# Shaping a nanobody against a DUF433 protein

The target is a bacterial DUF433 domain-containing protein, possibly one domain of a longer chain.

Target sequence: MNLNRITFDPNVMGGKPCIRGMRVTVGTIVGLLATGRSNDEIIEAYPYLEMEDLRQALSYAAWRAEEVDIPVVFS

Starting nanobody: EVQLVESGGGLVQPGGSLTLSCAASGFTEIAQFMAWYRQAPGKKRELVAYILLTGTTTYMKSVKGRFTISRDNAKNSVYLQMNSLRAEDTAVYYCAAKSDEDPDMYWGQGTLVTVSS

Structure prediction before any mutation:
Amino acid sequence: MNLNRITFDPNVMGGKPCIRGMRVTVGTIVGLLATGRSNDEIIEAYPYLEMEDLRQALSYAAWRAEEVDIPVVFS
Amino acid sequence: EVQLVESGGGLVQPGGSLTLSCAASGFTEIAQFMAWYRQAPGKKRELVAYILLTGTTTYMKSVKGRFTISRDNAKNSVYLQMNSLRAEDTAVYYCAAKSDEDPDMYWGQGTLVTVSS
Repeated sequence: MNLNRITFDPNVMGGKPCIRGMRVTVGTIVGLLATGRSNDEIIEAYPYLEMEDLRQALSYAAWRAEEVDIPVVFS
Repeated sequence: EVQLVESGGGLVQPGGSLTLSCAASGFTEIAQFMAWYRQAPGKKRELVAYILLTGTTTYMKSVKGRFTISRDNAKNSVYLQMNSLRAEDTAVYYCAAKSDEDPDMYWGQGTLVTVSS
């Protein structure tokens, strides 16, 4: 699964998952889709977004939705 | 209150150049997206070019190579350098800006560019 457009920068939106370093979160995109807006309507309202951005935002959200609450150790 | 004020429009001959300027005020943060749109009589408003905080720029096909968009974040301003102007570039040009996740696009009142002999 290629998620190279999903970015995490503590200086951008507090480190929330964003699109290509821009100040637009995955949550915003998923929320727009959840209201029944089509991909074309979202891109019209956000001209700097692309179809692949929307696809990757959904893929990321789907992956996170299957995550269980297990302690994660980073090394 | 968010305000966008355009300037620099006017009458110019084909092959000439103009620089449009737009100063934005009233945003709590620097605008993520700043753009120029244009509307010719009898046509719908169309996106000409945009520039993001990241520096990414995009141009419509008919102006690519002739127009250059830039921004000055310290002044919260966006510019459009228009070179090699053609009659088909005649339109009212609108400055537009969008902040973080705000669904609203803010618009200026427009500045007229006329390309005519």

The site spans loops and neighboring helices. One stretch of the target offers nonpolar M22, positively charged R23 and the hydroxyls of T25 and T28, while another presents the rings of Y46, P47 and Y48.

All structures and outcomes here are computed predictions that no experiment has checked. Numbering runs sequentially along each chain, without an antibody scheme. Mutations are always in the binder, and each mutant is compared with its parent, the best design so far.

## 1. K98V and E101H

Hypothetically, would K98V with E101H make binding worse or better? Worse.

In the parent's CDR3, K98 lies against target Y46 and Y48, while E101 touches target M13 and hydrogen-bonds to T25 and T28. The mutant has no reliably modelled position, and neither mutation can be blamed alone.

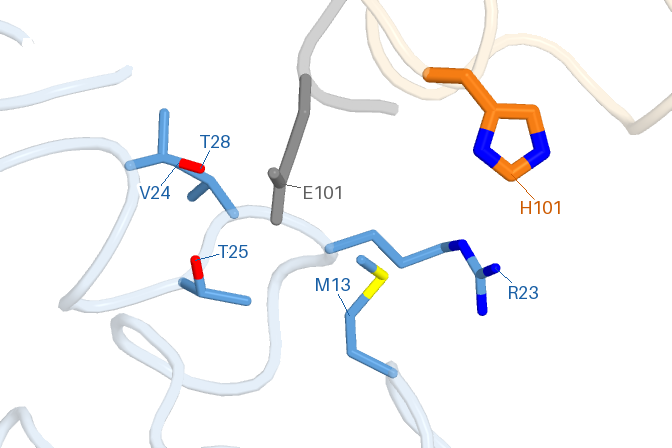
E101H is overlaid on the parent's pose near target M13, T25 and T28, with the old side chain gray, the new one orange and target residues blue. Throughout, dashed lines are the polar contacts of just the one model drawn; only those that persist from model to model count as bonds in the text.

## 2. F33Y

Is predicted binding enhanced by F33Y? No, it is diminished.

F33 in CDR1 rests on target P47 and Y48. Tyrosine adds only a hydroxyl, which may be costly to bury there, though the mutant's placement is too uncertain to tell.

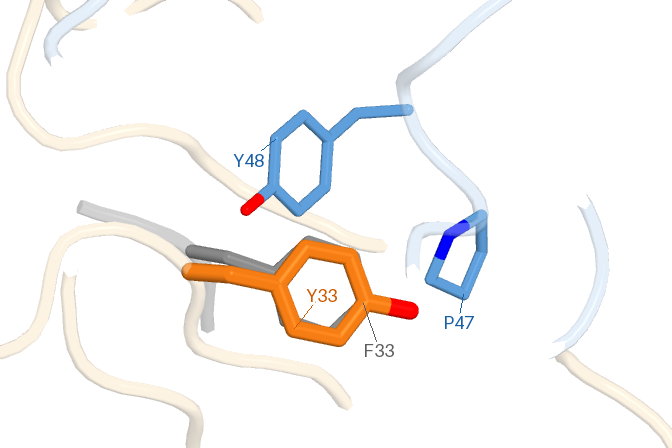
F33Y is shown beside target P47 and Y48.

## 3. T54Y and D100W

Are T54Y and D100W together expected to increase affinity? No, a decrease is expected.

T54 in CDR2 has no lasting target contact, whereas D100 in CDR3 forms a salt bridge with target R23. Losing that charge pair could hurt, but the two effects cannot be separated, and no dependable complex emerges.

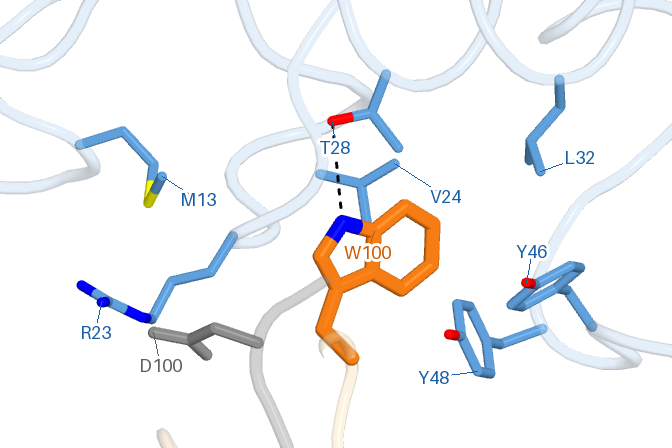
D100W is shown among target residues including M13, R23 and Y46.

## 4. L52E

Would L52E, in the model, weaken binding or strengthen it? It would weaken it.

L52 in CDR2 nestles against target M22 and Y48. The mutant's fit is unresolved, but a carboxylate probably suits this largely nonpolar patch poorly, since burying it means shedding water.

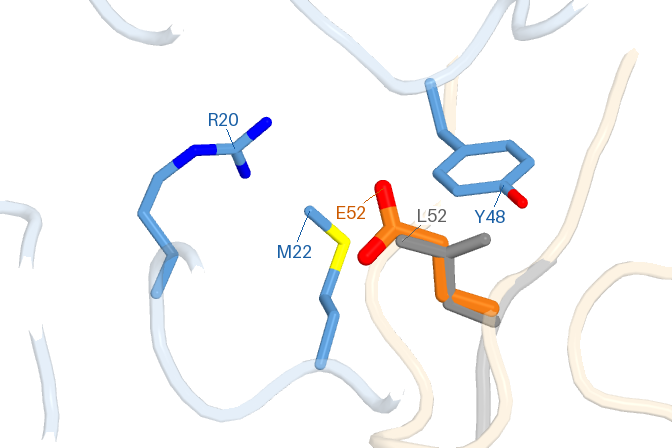
L52E is overlaid on the parent's pose near target R20, M22 and Y48.

## 5. F33L

Does F33L enhance modelled binding? No, it reduces it.

Leucine keeps this CDR1 position hydrophobic but lacks the flat ring that meets target P47 and Y48. The mutant finds no convincing position, suggesting that hydrophobicity alone is insufficient.

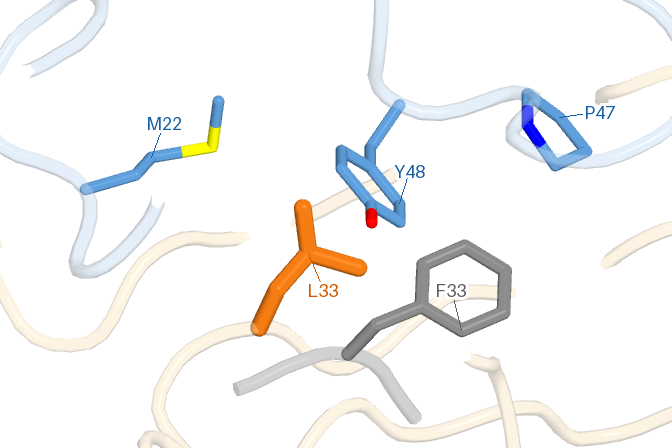
F33L is shown with target M22, P47 and Y48.

## 6. L52F

Should we expect L52F to raise affinity? No, a drop is expected.

Phenylalanine is nonpolar like leucine, but larger and stiffer. It may fit less neatly against target M22 and Y48, although the model cannot establish its contacts.

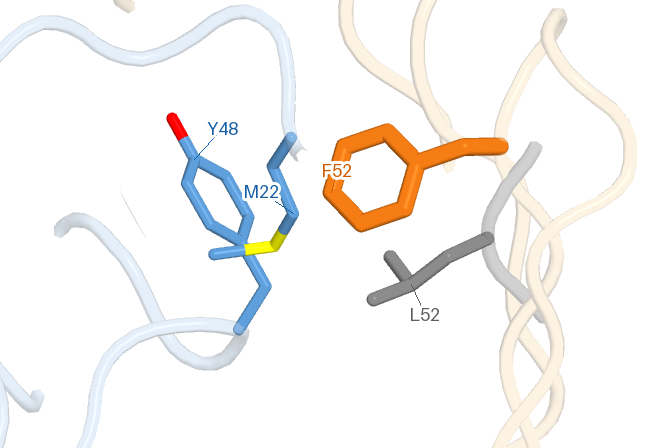
L52F is shown beside target M22 and Y48.

## 7. F33I

Hypothetically, would F33I make a worse binder or a better one? A worse one.

Isoleucine branches close to the backbone and probably cannot reproduce the broad face that phenylalanine offers target P47 and Y48. How this mutant would sit remains unclear.

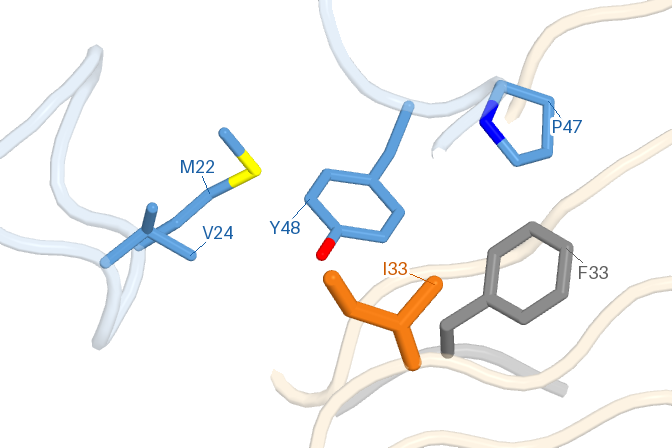
F33I is shown with target M22, V24, P47 and Y48.

## 8. Y50R

Is computed binding enhanced by Y50R? No, it is diminished.

The binder's Y50, in CDR2, leans on target Y48. Arginine substitutes a flexible, charged chain that may cover that ring less well, though no trustworthy arrangement is available to check.

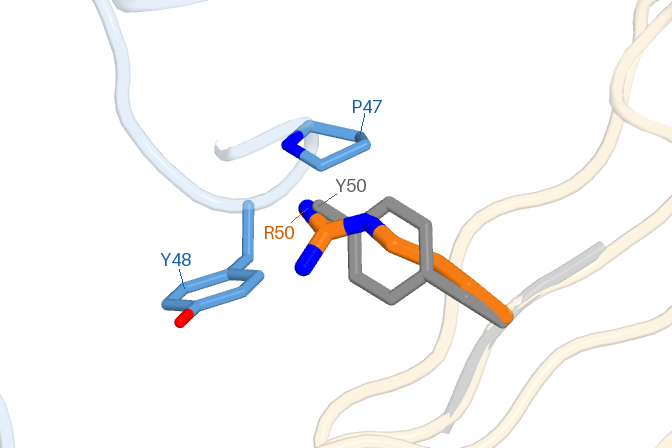
Y50R is overlaid on the parent's pose beside target P47 and Y48.

## 9. K98V and D100W

Is K98V with D100W expected to increase affinity? No, a decrease is expected.

This pair shortens the side chain lying along target Y46 and Y48 and removes the acid paired with target R23. The mutant cannot be placed securely. Neither CDR3 mutation is tested alone, so either or both could be responsible.

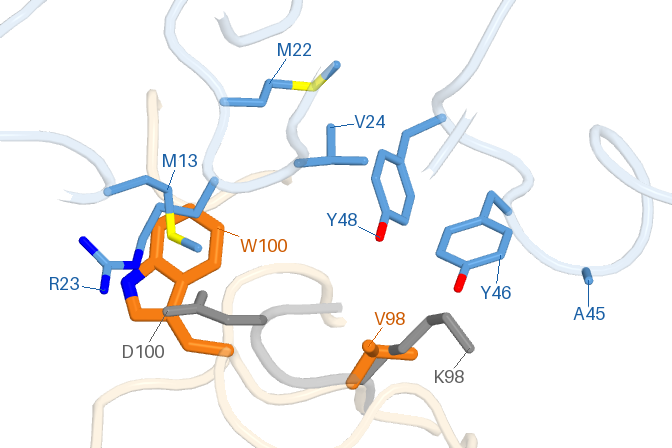
K98V and D100W are overlaid on the parent's pose near target R23, Y46 and Y48.

## 10. Y50S

Would Y50S make predicted binding worse or better? Worse.

Serine keeps a hydroxyl but is probably too short to reach target Y48. The mutant's geometry is uncertain, yet this result and Y50R together suggest that the ring matters.

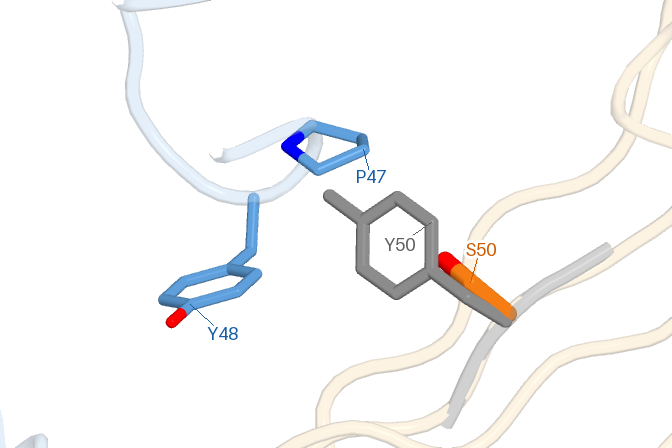
Y50S is overlaid on the parent's pose beside target P47 and Y48.

## 11. Q32T

Does Q32T enhance binding in the model? No, it diminishes it.

The binder's Q32, in CDR1, extends along target M22 and R23. Shorter, branched threonine may not span that distance, though its contacts are undetermined.

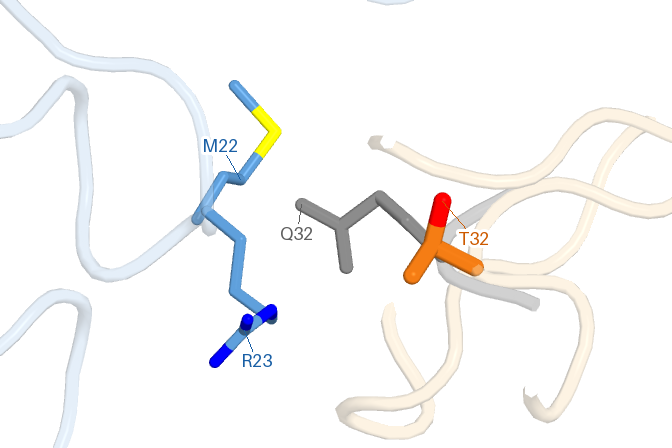
Q32T is shown beside target M22 and R23.

## 12. F33Q

Is F33Q expected to raise affinity? No, it is expected to lower it.

A polar amide replaces the ring against target P47 and Y48, and no clear binding arrangement results. Tyrosine, leucine, isoleucine and glutamine all fall short, suggesting a need for both flatness and a nonpolar surface. The starting design remains the parent.

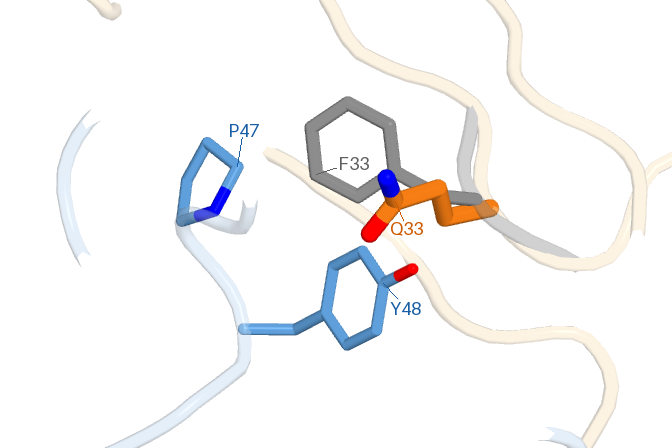
F33Q is overlaid on the parent's pose beside target P47 and Y48.

## 13. E101D and D102E

Hypothetically, would E101D with D102E make binding worse or better? Better, and both mutations are carried forward.

These CDR3 residues keep their charges but trade lengths. D101 retains the hydrogen bonds to target T25 and T28, leaves M13 to lie against V24 and T28, and bonds through its backbone to Y46. The backbone of E102 also hydrogen-bonds to target Y46, which D102 only grazes.

Elsewhere, the backbones of binder I30 and S99 gain hydrogen bonds to target R23, and binder P103 meets target L32, while D100 loses its packing and salt bridge with R23. A shorter acid at 101 may draw the loop closer, but the credit belongs to the pair.

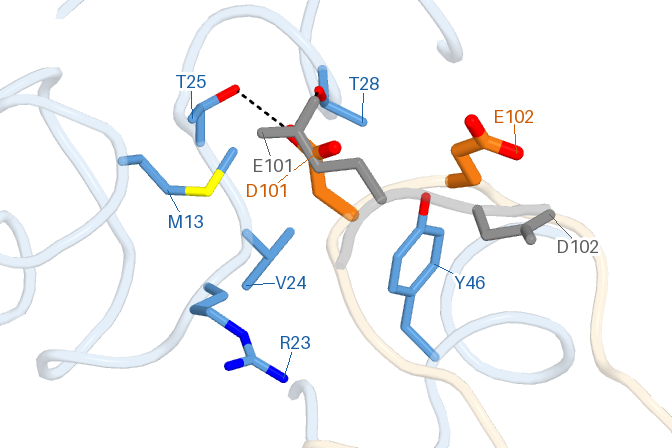
E101D and D102E are shown with target residues including V24, T25, T28 and Y46.

## 14. L52W

Is predicted binding enhanced by L52W? No, it is diminished.

Tryptophan touches target Y48 just as leucine does, and binder D100 and D101 gain contacts with target R23. In CDR1, however, E29 loses its salt bridge and I30 its backbone hydrogen bond to R23, and Q32 leaves target M22. The bulk seems to displace that loop. Together with L52E and L52F, this points to a modest nonpolar side chain.

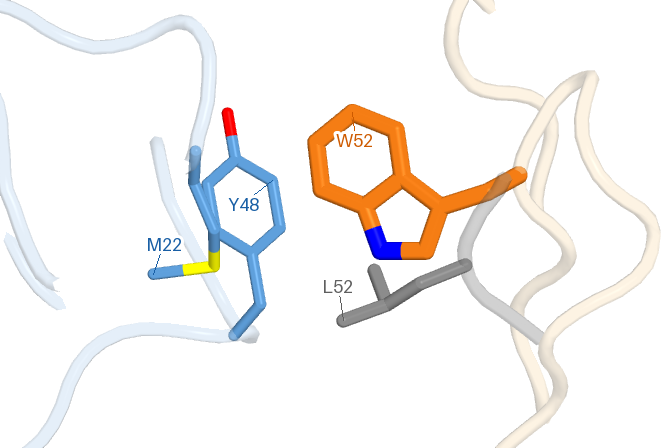
L52W is shown beside target M22 and Y48.

## 15. S99Y

Is S99Y expected to increase affinity? Yes, an increase is expected, and this mutant becomes the parent.

S99 in CDR3 hydrogen-bonds through its backbone to target R23, whereas Y99 only brushes that residue here. Binder K98 gains contact with target Y48, and binder P103 with target R37, while E29 loses its salt bridge to R23. The tyrosine's own contacts do not explain the gain, which may come from reshaping the loop.

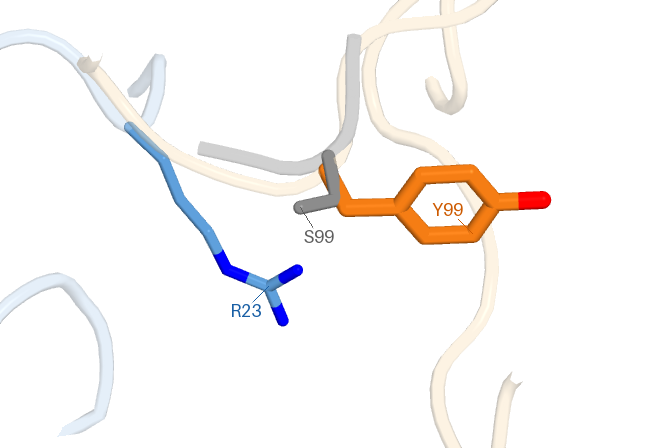
S99Y is shown beside target R23.

## 16. P103F

Would P103F make modelled binding worse or better? Far better, so it is kept.

P103 in CDR3 touches target R37 and Y46. F103 spreads across target L32, R37 and A45 and hydrogen-bonds through its backbone to Y46, while binder D100 regains its salt bridge with target R23.

The larger ring probably buries more nonpolar surface. Replacing proline also supplies a backbone NH, a hydrogen-bond donor that proline lacks, so side chain and backbone may both contribute.

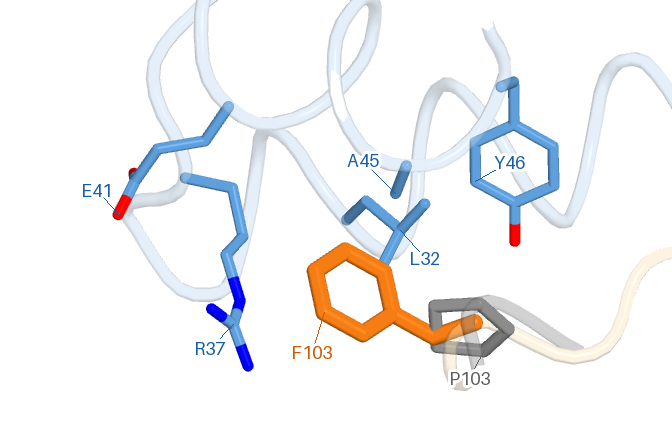
P103F is shown with target L32, R37, E41, A45 and Y46.

## 17. D101M

Does D101M enhance computed binding? No, it greatly diminishes it.

The binder's D101 fits against target V24 and T28, hydrogen-bonds to T25 and T28, and links through its backbone to R23 and Y46. Methionine is longer and a poor partner for threonine hydroxyls. The mutant has no credible docked position, consistent with the loss of a polar anchor.

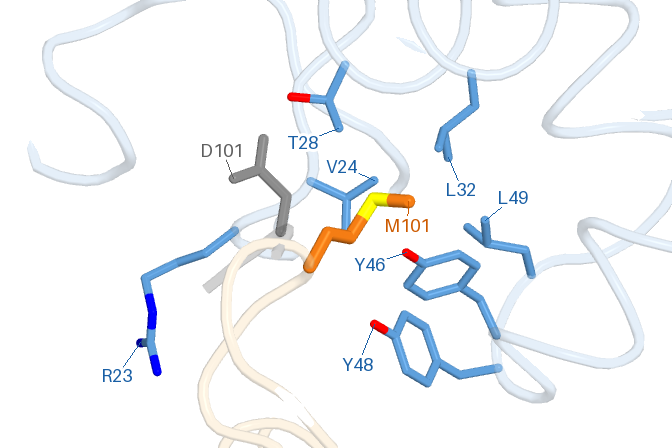
D101M is shown among target residues including R23, V24, T28 and Y46.

## 18. Q32W

Should Q32W be expected to raise affinity? No, essentially no change is expected, and the parent stays.

The binder's Q32 lies along target M22 and R23 and hydrogen-bonds to the R23 backbone. Tryptophan keeps the packing but exchanges that bond for contact and a hydrogen bond with target Y48. Binder M105 reaches target A45, while D101 loses its backbone bond to R23. The gains and losses appear to cancel.

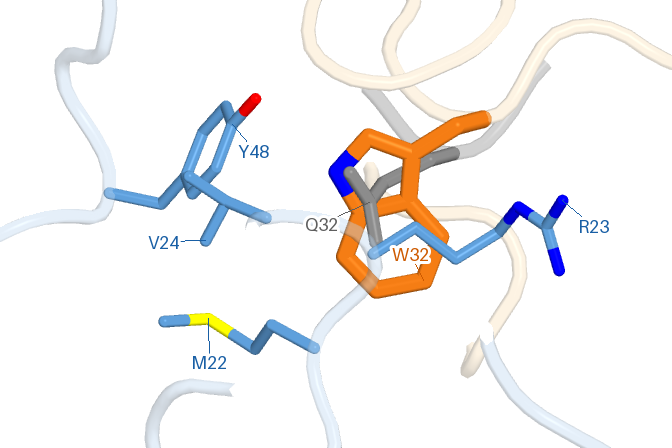
Q32W is shown with target M22, R23, V24 and Y48.

## 19. E102Y

Is predicted binding enhanced by E102Y? No, it is sharply diminished.

The backbone of binder E102 hydrogen-bonds to target Y46, but Y102 holds no consistent contact. Binder Y50 also loses contact with target P47, K98 its hydrogen bond to the target's A45 backbone, and D100 its salt bridge with target R23. Glutamate may therefore support a loop shape on which other contacts depend.

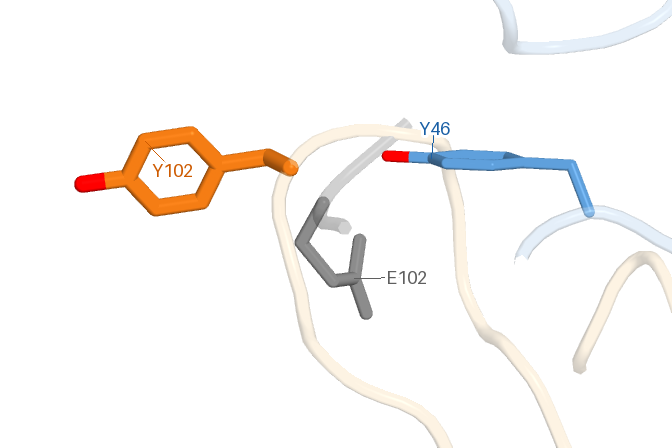
E102Y is shown beside target Y46.

## What this target wants

The best design carries E101D, D102E, S99Y and P103F and is predicted to bind far better than the start, with a confidently modelled interface.

Final nanobody: EVQLVESGGGLVQPGGSLTLSCAASGFTEIAQFMAWYRQAPGKKRELVAYILLTGTTTYMKSVKGRFTISRDNAKNSVYLQMNSLRAEDTAVYYCAAKYDDEFDMYWGQGTLVTVSS

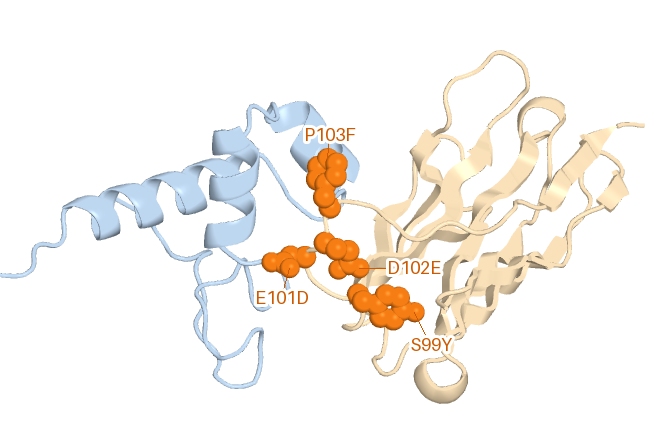
The final complex shows the target in pale blue and the binder in pale orange, with the side chains from S99Y, E101D, D102E and P103F as orange spheres.

The predictions favor a CDR3 whose backbone hydrogen-bonds to target R23 and Y46. Within it, they favor a short acid at 101 facing target T25 and T28, glutamate at 102, and phenylalanine at 103 covering target L32, R37 and A45. Tyrosine is preferred to serine at 99, and its backbone bonds to R23 in the final complex. Binder K98 lies on target Y46 and D100 pairs with target R23, though their individual importance is untested.

Around target P47 and Y48, the predictions favor the binder's aromatic F33 and Y50 and its compact, nonpolar L52. Binder position 32 accepts glutamine or tryptophan, both long enough to lie along target M22 and R23.

They argue against threonine at 32, even conservative replacements of F33, loss of the ring at 50, and an acid or extra bulk at 52. The largest predicted penalties come from methionine at 101 and tyrosine at 102.